# Side-chain recognition between a nanobody and a DUF695 protein

The starting design is a 119-residue nanobody set against a DUF695 domain-containing protein from Aliiroseovarius marinus. However plausible, all structures and binding effects described here are computed, not measured.

Target sequence: MTEDNIQLELPEPVFSLLNTSRGGLPAVVVVNGALLNFPHLEIFPWRLSIKVSYSVFAENEMPTVGEQEILNSISDKIEAAVLGSLTEFGSINTLFVARSTWAGTRELIFHVHDPDRADSTLQTLLGNEDWRRDWAYEMQHDPEWNDASAFLYLFSNAIGDGN

Starting binder: QVQLVESGGGLVQAGGTLKLSCAASGSTSGILLMAWYRQAPGKQRELVASIDDLGRTSYADSVKGRFTISKDNAENTLYLRMNSLKPEDTAVYYCKAFQGSGRILTYYWGQGTQVTVSS

The two are predicted to dock like this:
Amino acid sequence: MTEDNIQLELPEPVFSLLNTSRGGLPAVVVVNGALLNFPHLEIFPWRLSIKVSYSVFAENEMPTVGEQEILNSISDKIEAAVLGSLTEFGSINTLFVARSTWAGTRELIFHVHDPDRADSTLQTLLGNEDWRRDWAYEMQHDPEWNDASAFLYLFSNAIGDGN
Amino acid sequence: QVQLVESGGGLVQAGGTLKLSCAASGSTSGILLMAWYRQAPGKQRELVASIDDLGRTSYADSVKGRFTISKDNAENTLYLRMNSLKPEDTAVYYCKAFQGSGRILTYYWGQGTQVTVSS
Repeated sequence: MTEDNIQLELPEPVFSLLNTSRGGLPAVVVVNGALLNFPHLEIFPWRLSIKVSYSVFAENEMPTVGEQEILNSISDKIEAAVLGSLTEFGSINTLFVARSTWAGTRELIFHVHDPDRADSTLQTLLGNEDWRRDWAYEMQHDPEWNDASAFLYLFSNAIGDGN
Repeated sequence: QVQLVESGGGLVQAGGTLKLSCAASGSTSGILLMAWYRQAPGKQRELVASIDDLGRTSYADSVKGRFTISKDNAENTLYLRMNSLKPEDTAVYYCKAFQGSGRILTYYWGQGTQVTVSS
């Protein structure tokens, strides 16, 4: 008992949509608030950033309704593929952290256990079709989640005082 | 269930070398990551090095180039070879293992082994 056999169920996602601004332009951020107090960051040490370019603008460099539909279609396929990829032991490989739409870019942020599985999935997905918008990804070793904390901080501030 | 037992700590002069061991026993299938942590008096426990189920290693900046993590899968034993030890490496070193099954993470701590580096 003193060797601390502790079980944690990975939380079901809790998504919050935040309207904010960055650099004088509006940003729409979707944050997975279930990760706010997630304590085991080192299990998912690889930050995966996926950036989808958009260039059909409404006001303030936000996408038009039609452009949003294209972006949503692309991001839905990317999210389904990456989140559906499991470890070789059948455990969760990837956590959704945030999605940001701002200034010509939709960015999807994940944290990953096995980066090679994520990379293989994304390479296959890139080759599946002629994508209507350019997208690319990069992975960075970030066991302390330094960059992801910024998105989670936005969620925490929105709950507290809306600033 | 997994049990972790550390050994190999002790007193060593600055510039010296130690090798820590952590023996894992029990139901060890599904271990996604094993790691060494350390805690100096008055400080929070910090990650030192990790090795995942794919053999990939990661190191804290403060130990990179000096410490080497490795795992002997046949003996279910995690190692930390510590070279060029400094007084600031003085801490209790803990072994940790993460075991995954579906959406459940189970983690285990060893009881720790003391490392003391004299100047």

Numbering runs sequentially along each chain, without an antibody scheme. The binder's CDR3 lies along the target's N-terminal strand, with R103, L105 and Y107 forming backbone hydrogen bonds to target L10, L8 and I6. Binder F98 rests against target H40, E42 and I43. In CDR1, L32 meets target T87, F89 and H113, while CDR2 covers the target stretch from H113 to D116.

Each mutant is built on and compared with the current lead, initially this design.

## 1. L54→F

The binder is altered by L54→F, and its predicted grip stays about as it was. Both side chains lean on target D114 from CDR2, so the ring finds no new partner. The mutation is not kept.

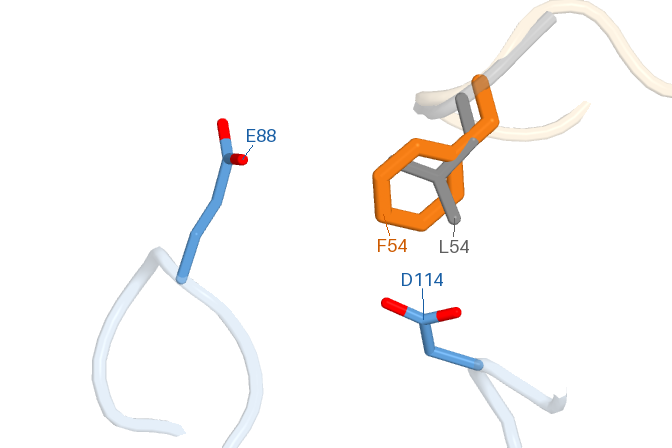
L54→F near target E88 and D114, with the old side chain gray, the new one orange and target residues blue. Each close-up shows one of several predicted models, with close polar atoms joined by dashes; only those that persist from model to model count as bonds in the text.

## 2. G102→I

Applied to the current lead, G102→I is predicted to disfavor binding. This CDR3 position retains its backbone hydrogen bond to target I92, so the contacts leave the loss unexplained. Glycine, which stays, may permit a loop shape that a branched residue strains.

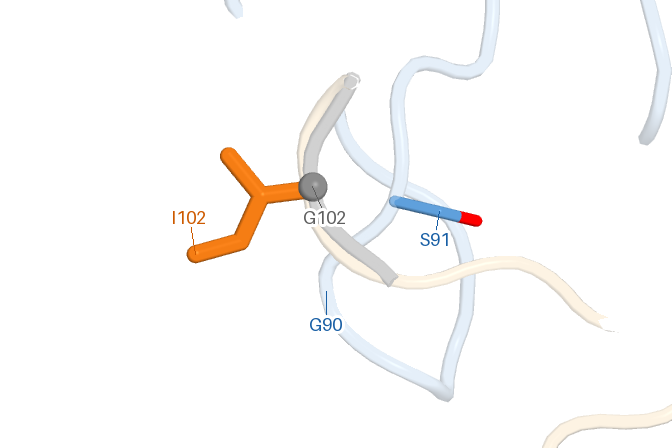
G102→I beside target G90 and S91.

## 3. L32→H and G100→Y

With L32→H and G100→Y together, computed binding falls sharply. Beforehand, binder L32 nestles against target T87, F89 and H113, and G100 in CDR3 grazes target S91. The mutant cannot be placed reliably on the target, so its contacts are unknown. Neither mutation can be blamed alone, and both are dropped.

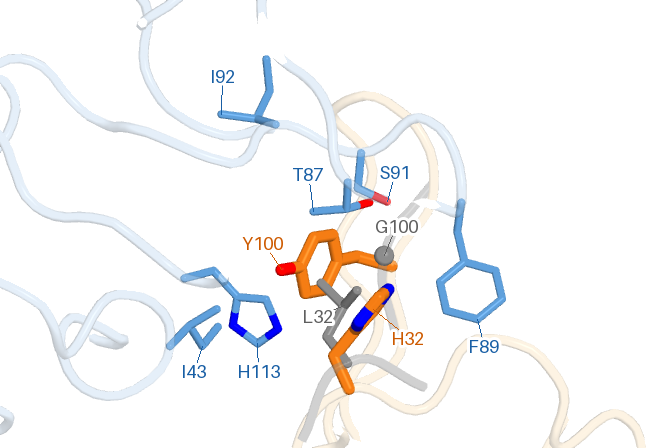
L32→H and G100→Y with target I43, T87, F89, S91, I92 and H113.

## 4. S101→D

Once S101→D is introduced, the modelled binder is neither clearly tighter nor weaker. Either residue only brushes target S91, suggesting that a charge at this CDR3 position has little to engage. Serine stays.

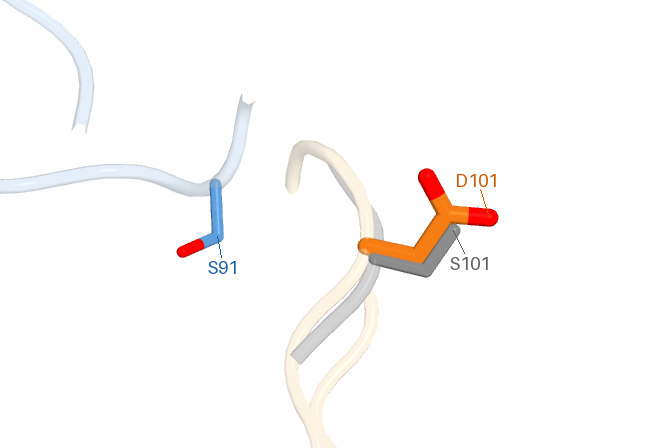
S101→D next to target S91.

## 5. F98→Y

Following F98→Y, the complex shows improved predicted binding. The CDR3 ring still lies against target H40, E42 and I43, but the residue now also hydrogen-bonds to H40 and E42. Tyrosine probably suits this partly polar patch because it adds a hydroxyl without sacrificing aromatic packing. Binder Y107 also gains contact with target L8. This mutant becomes the current lead.

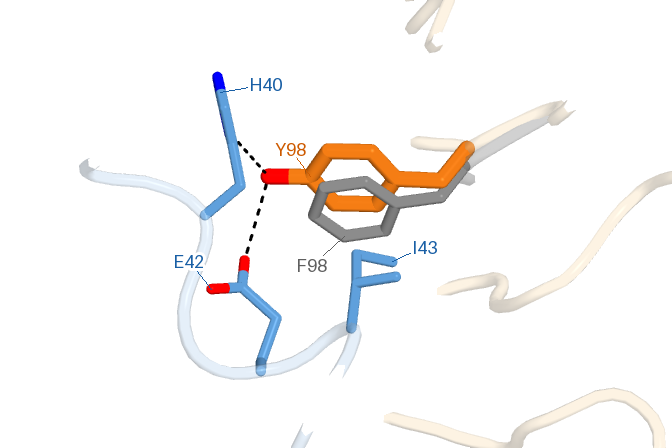
F98→Y with target H40, E42 and I43.

## 6. L32→I

With L32→I, the binder is expected to hold the target much as before. Isoleucine keeps target H113 and trades target F89 for I43, apparently an even exchange of hydrophobic partners. Leucine is retained.

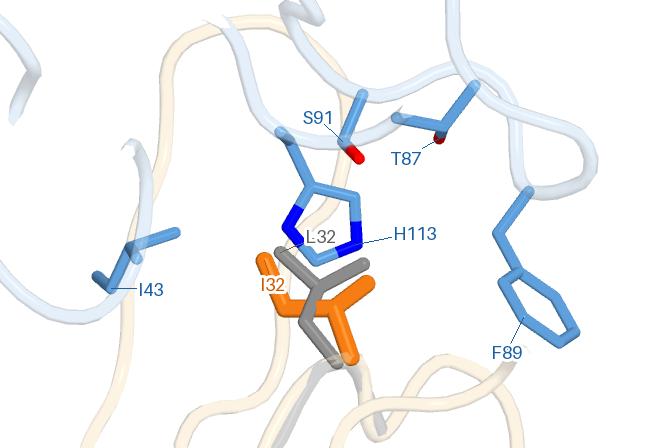
L32→I among target I43, T87, F89, S91 and H113.

## 7. L32→T and Y98→R

The binder is altered by L32→T and Y98→R, and its predicted grip loosens greatly. It adopts a different pose, in which binder T32 has no lasting partner in place of target F89 and H113. Binder R98 forms a salt bridge to target D116, giving up the tyrosine's contacts with target H40, E42 and I43. The new ion pair seems poor compensation, though the loss belongs to the mutations jointly. Neither is kept.

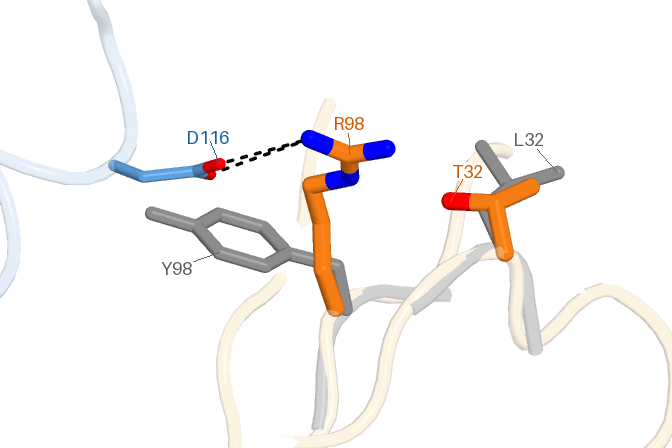
L32→T and Y98→R with target D116, the old binder superimposed on the new pose.

## 8. L32→T

Applied alone to the current lead, L32→T disfavors binding in the prediction. Where leucine presses against target F89 and H113, threonine only skims these and target I43 and S91. Binder T106 also loses its packing against target Q7. Threonine is probably too small and polar here, and it is discarded. The loss is milder than in mutant 7, implying that Y98→R adds harm there.

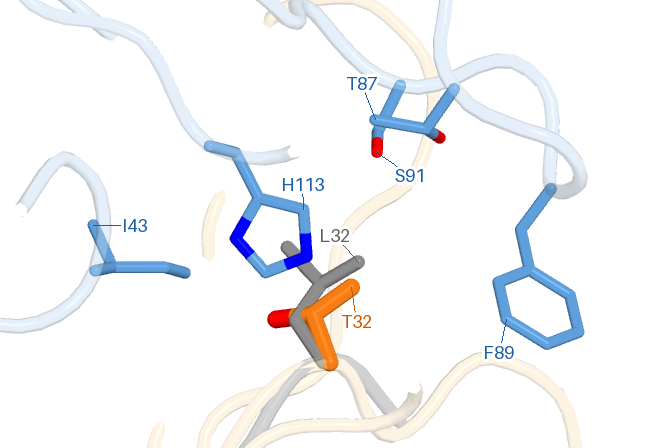
L32→T among target I43, T87, F89, S91 and H113.

## 9. R56→Y

What happens to computed binding with R56→Y is that it rises. In CDR2, arginine touches target W46 and P115 and forms a salt bridge with D116, whereas tyrosine keeps only W46. These contacts do not account for the gain, although the salt bridge may not have repaid the cost of stripping water from arginine. The mutant becomes the current lead, carrying Y56 and Y98.

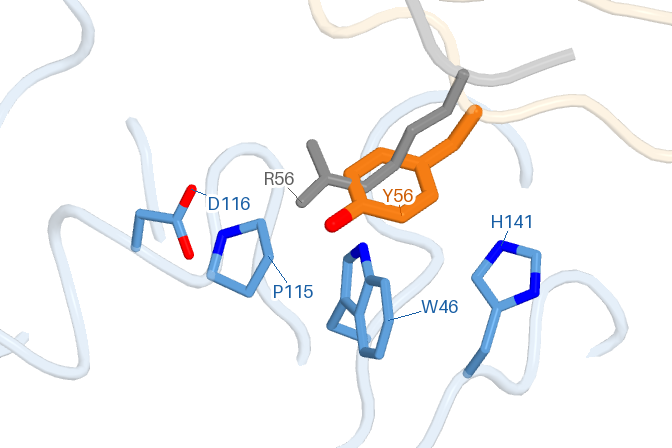
R56→Y with target W46, P115, D116 and H141.

## 10. L32→I

Once L32→I is introduced into this lead, predicted binding is essentially unchanged. Isoleucine again exchanges target F89 for I43 while holding H113. Elsewhere, binder Y56 gains target P115, and binder T106 loses its packing against target Q7. The shifts appear to balance, and leucine stays.

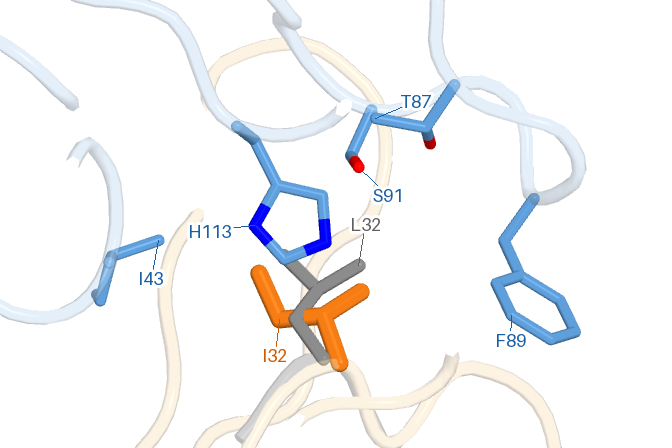
L32→I with target I43, T87, F89, S91 and H113.

## 11. L54→G

Following L54→G, the modelled complex binds about as before. Removing the side chain ends its contact with target D114, while binder K96 gains a salt bridge to target E42. The leucine contact seems either minor or easily offset. The current lead stands.

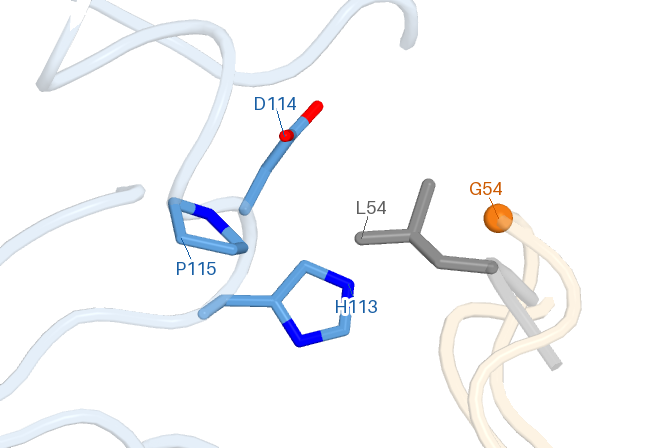
L54→G near target H113, D114 and P115.

## 12. S29→F and S58→I

With S29→F and S58→I, the binder is expected to bind more avidly. In CDR1, serine hardly reaches target F89, whereas phenylalanine settles against it. In CDR2, isoleucine keeps serine's contact with target P143 and adds E42. Binder Y56 also gains target P115. Greater burial of nonpolar surface is a plausible cause, but neither mutation is tested alone. Both pass into the current lead.

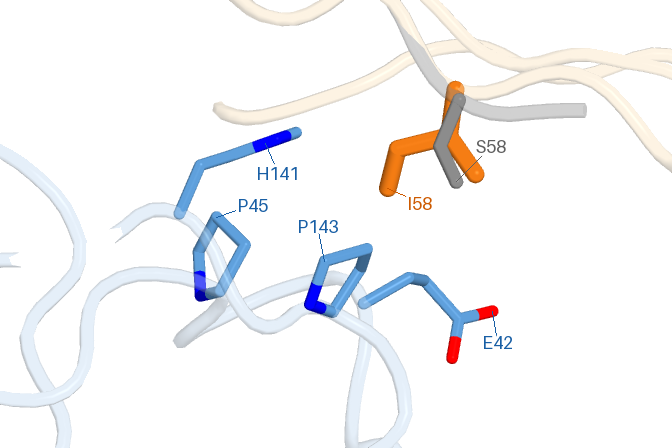
S58→I with target E42, P45, H141 and P143.

## 13. L32→I and L54→R

The binder is altered by L32→I and L54→R, leaving its computed grip much the same. Isoleucine adds target I43 to F89 and H113. Arginine remains against target D114 and forms salt bridges with E88, D114 and D116, while binder T106 loses its packing against target Q7. Charge complementarity brings no net gain in this pair, perhaps because water competes for the acidic patch. Neither mutation is kept.

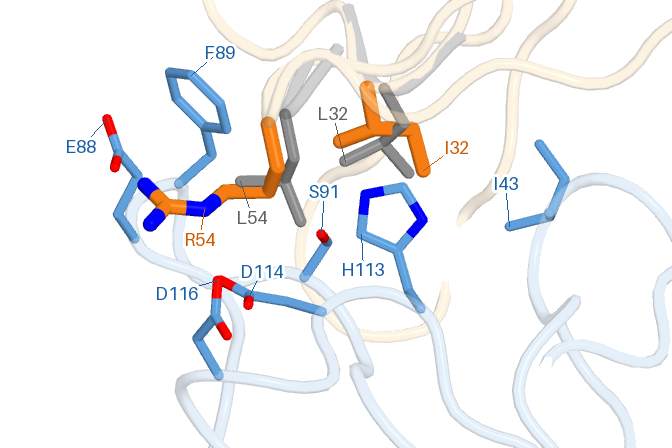
L32→I and L54→R with target I43, E88, F89, S91, H113, D114 and D116.

## 14. Y56→S

Applied to the current lead, Y56→S is predicted to be roughly binding-neutral. Serine gives up target W46 and P115 and merely grazes H141, while binder D52 gains contact with target H113. The ring thus looks dispensable, hinting that mutant 9 benefits mainly from removing arginine. Tyrosine nevertheless stays.

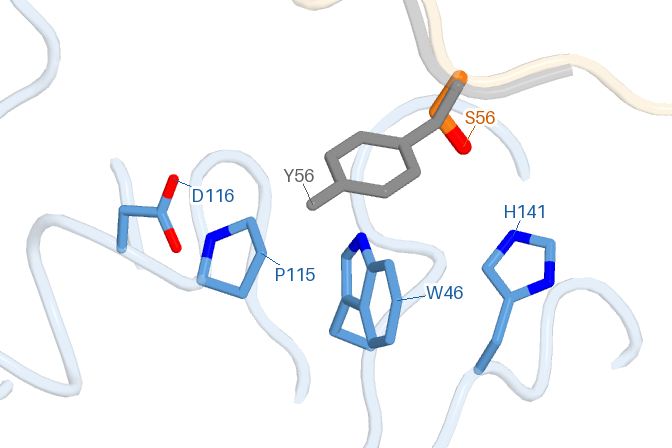
Y56→S with target W46, P115, D116 and H141.

## 15. L54→F

With L54→F on the current lead, computed binding goes down. Phenylalanine reaches target H113 as well as D114, but binder D53, Y56 and I58 lose contact with target F89, P115 and E42, respectively. The same mutation is neutral in mutant 1, so the rigid ring may be disturbing a fit that has since changed. It is rejected.

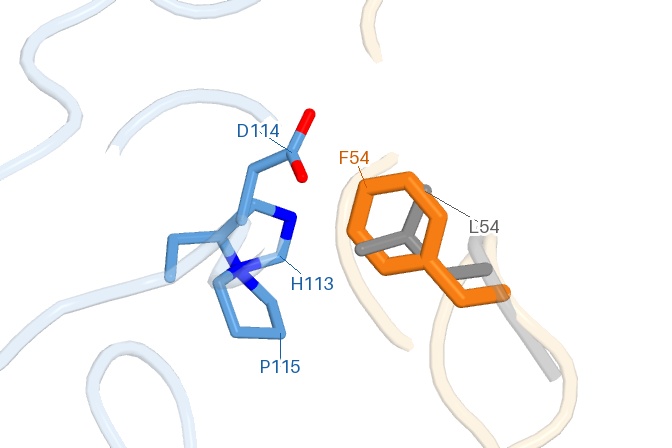
L54→F near target H113, D114 and P115.

## 16. Y107→R

Once Y107→R is introduced, the binder is predicted to be neither appreciably tighter nor weaker. Arginine preserves this CDR3 position's backbone hydrogen bond and packing with target I6, but loses target L8 and H40. Binder K96 gains a salt bridge to target E42, and binder L105 reaches target L10. Conversely, binder Y56 leaves target P115, and target E42 loses both its contact with binder I58 and its hydrogen bond to binder Y98. The surviving backbone pairing may explain the tolerance. Tyrosine is retained.

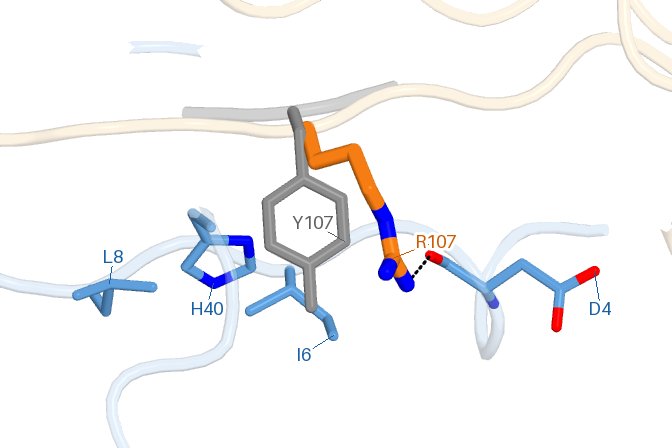
Y107→R with target D4, I6, L8 and H40.

## The resulting design

The best design is mutant 12, which combines S29→F, R56→Y, S58→I and F98→Y. Its interface is modelled with confidence, and its predicted binding is far better than that of the starting design.

Final binder: QVQLVESGGGLVQAGGTLKLSCAASGSTFGILLMAWYRQAPGKQRELVASIDDLGYTIYADSVKGRFTISKDNAENTLYLRMNSLKPEDTAVYYCKAYQGSGRILTYYWGQGTQVTVSS

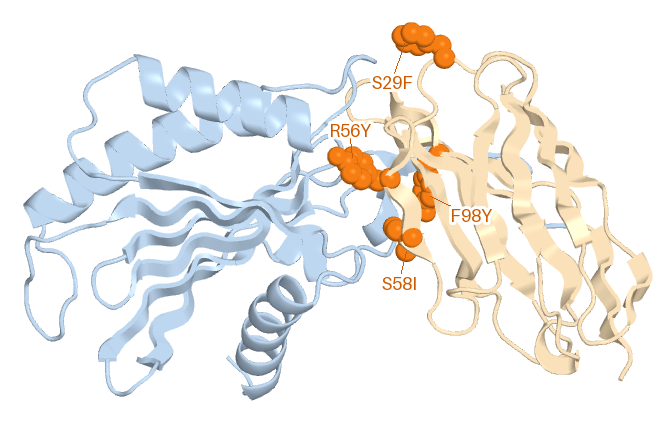
The final complex, with the target pale blue, the binder pale orange and side chains that differ from the start as orange spheres.

## What this target wants

The predictions favor a CDR3 that pairs its backbone with target I6, L8 and L10, with glycine preferred to isoleucine at binder position 102. At binder position 98 they favor tyrosine, which offers both a ring and hydrogen bonding to target H40 and E42. Binder position 32 does best with leucine or isoleucine near target F89 and H113. Phenylalanine at binder position 29 and isoleucine at 58 are favored as a pair.

Binder positions 101 and 107 tolerate the charged residues tried, and 56 accepts tyrosine or serine. The predictions argue against threonine at 32, the pairs L32→H with G100→Y and L32→T with Y98→R, arginine at 56, and phenylalanine at 54 in the final setting. Although the site is acidic, no arginine introduced here yields better predicted binding. Close nonpolar fit and a well-placed hydroxyl appear to count for more than extra salt bridges.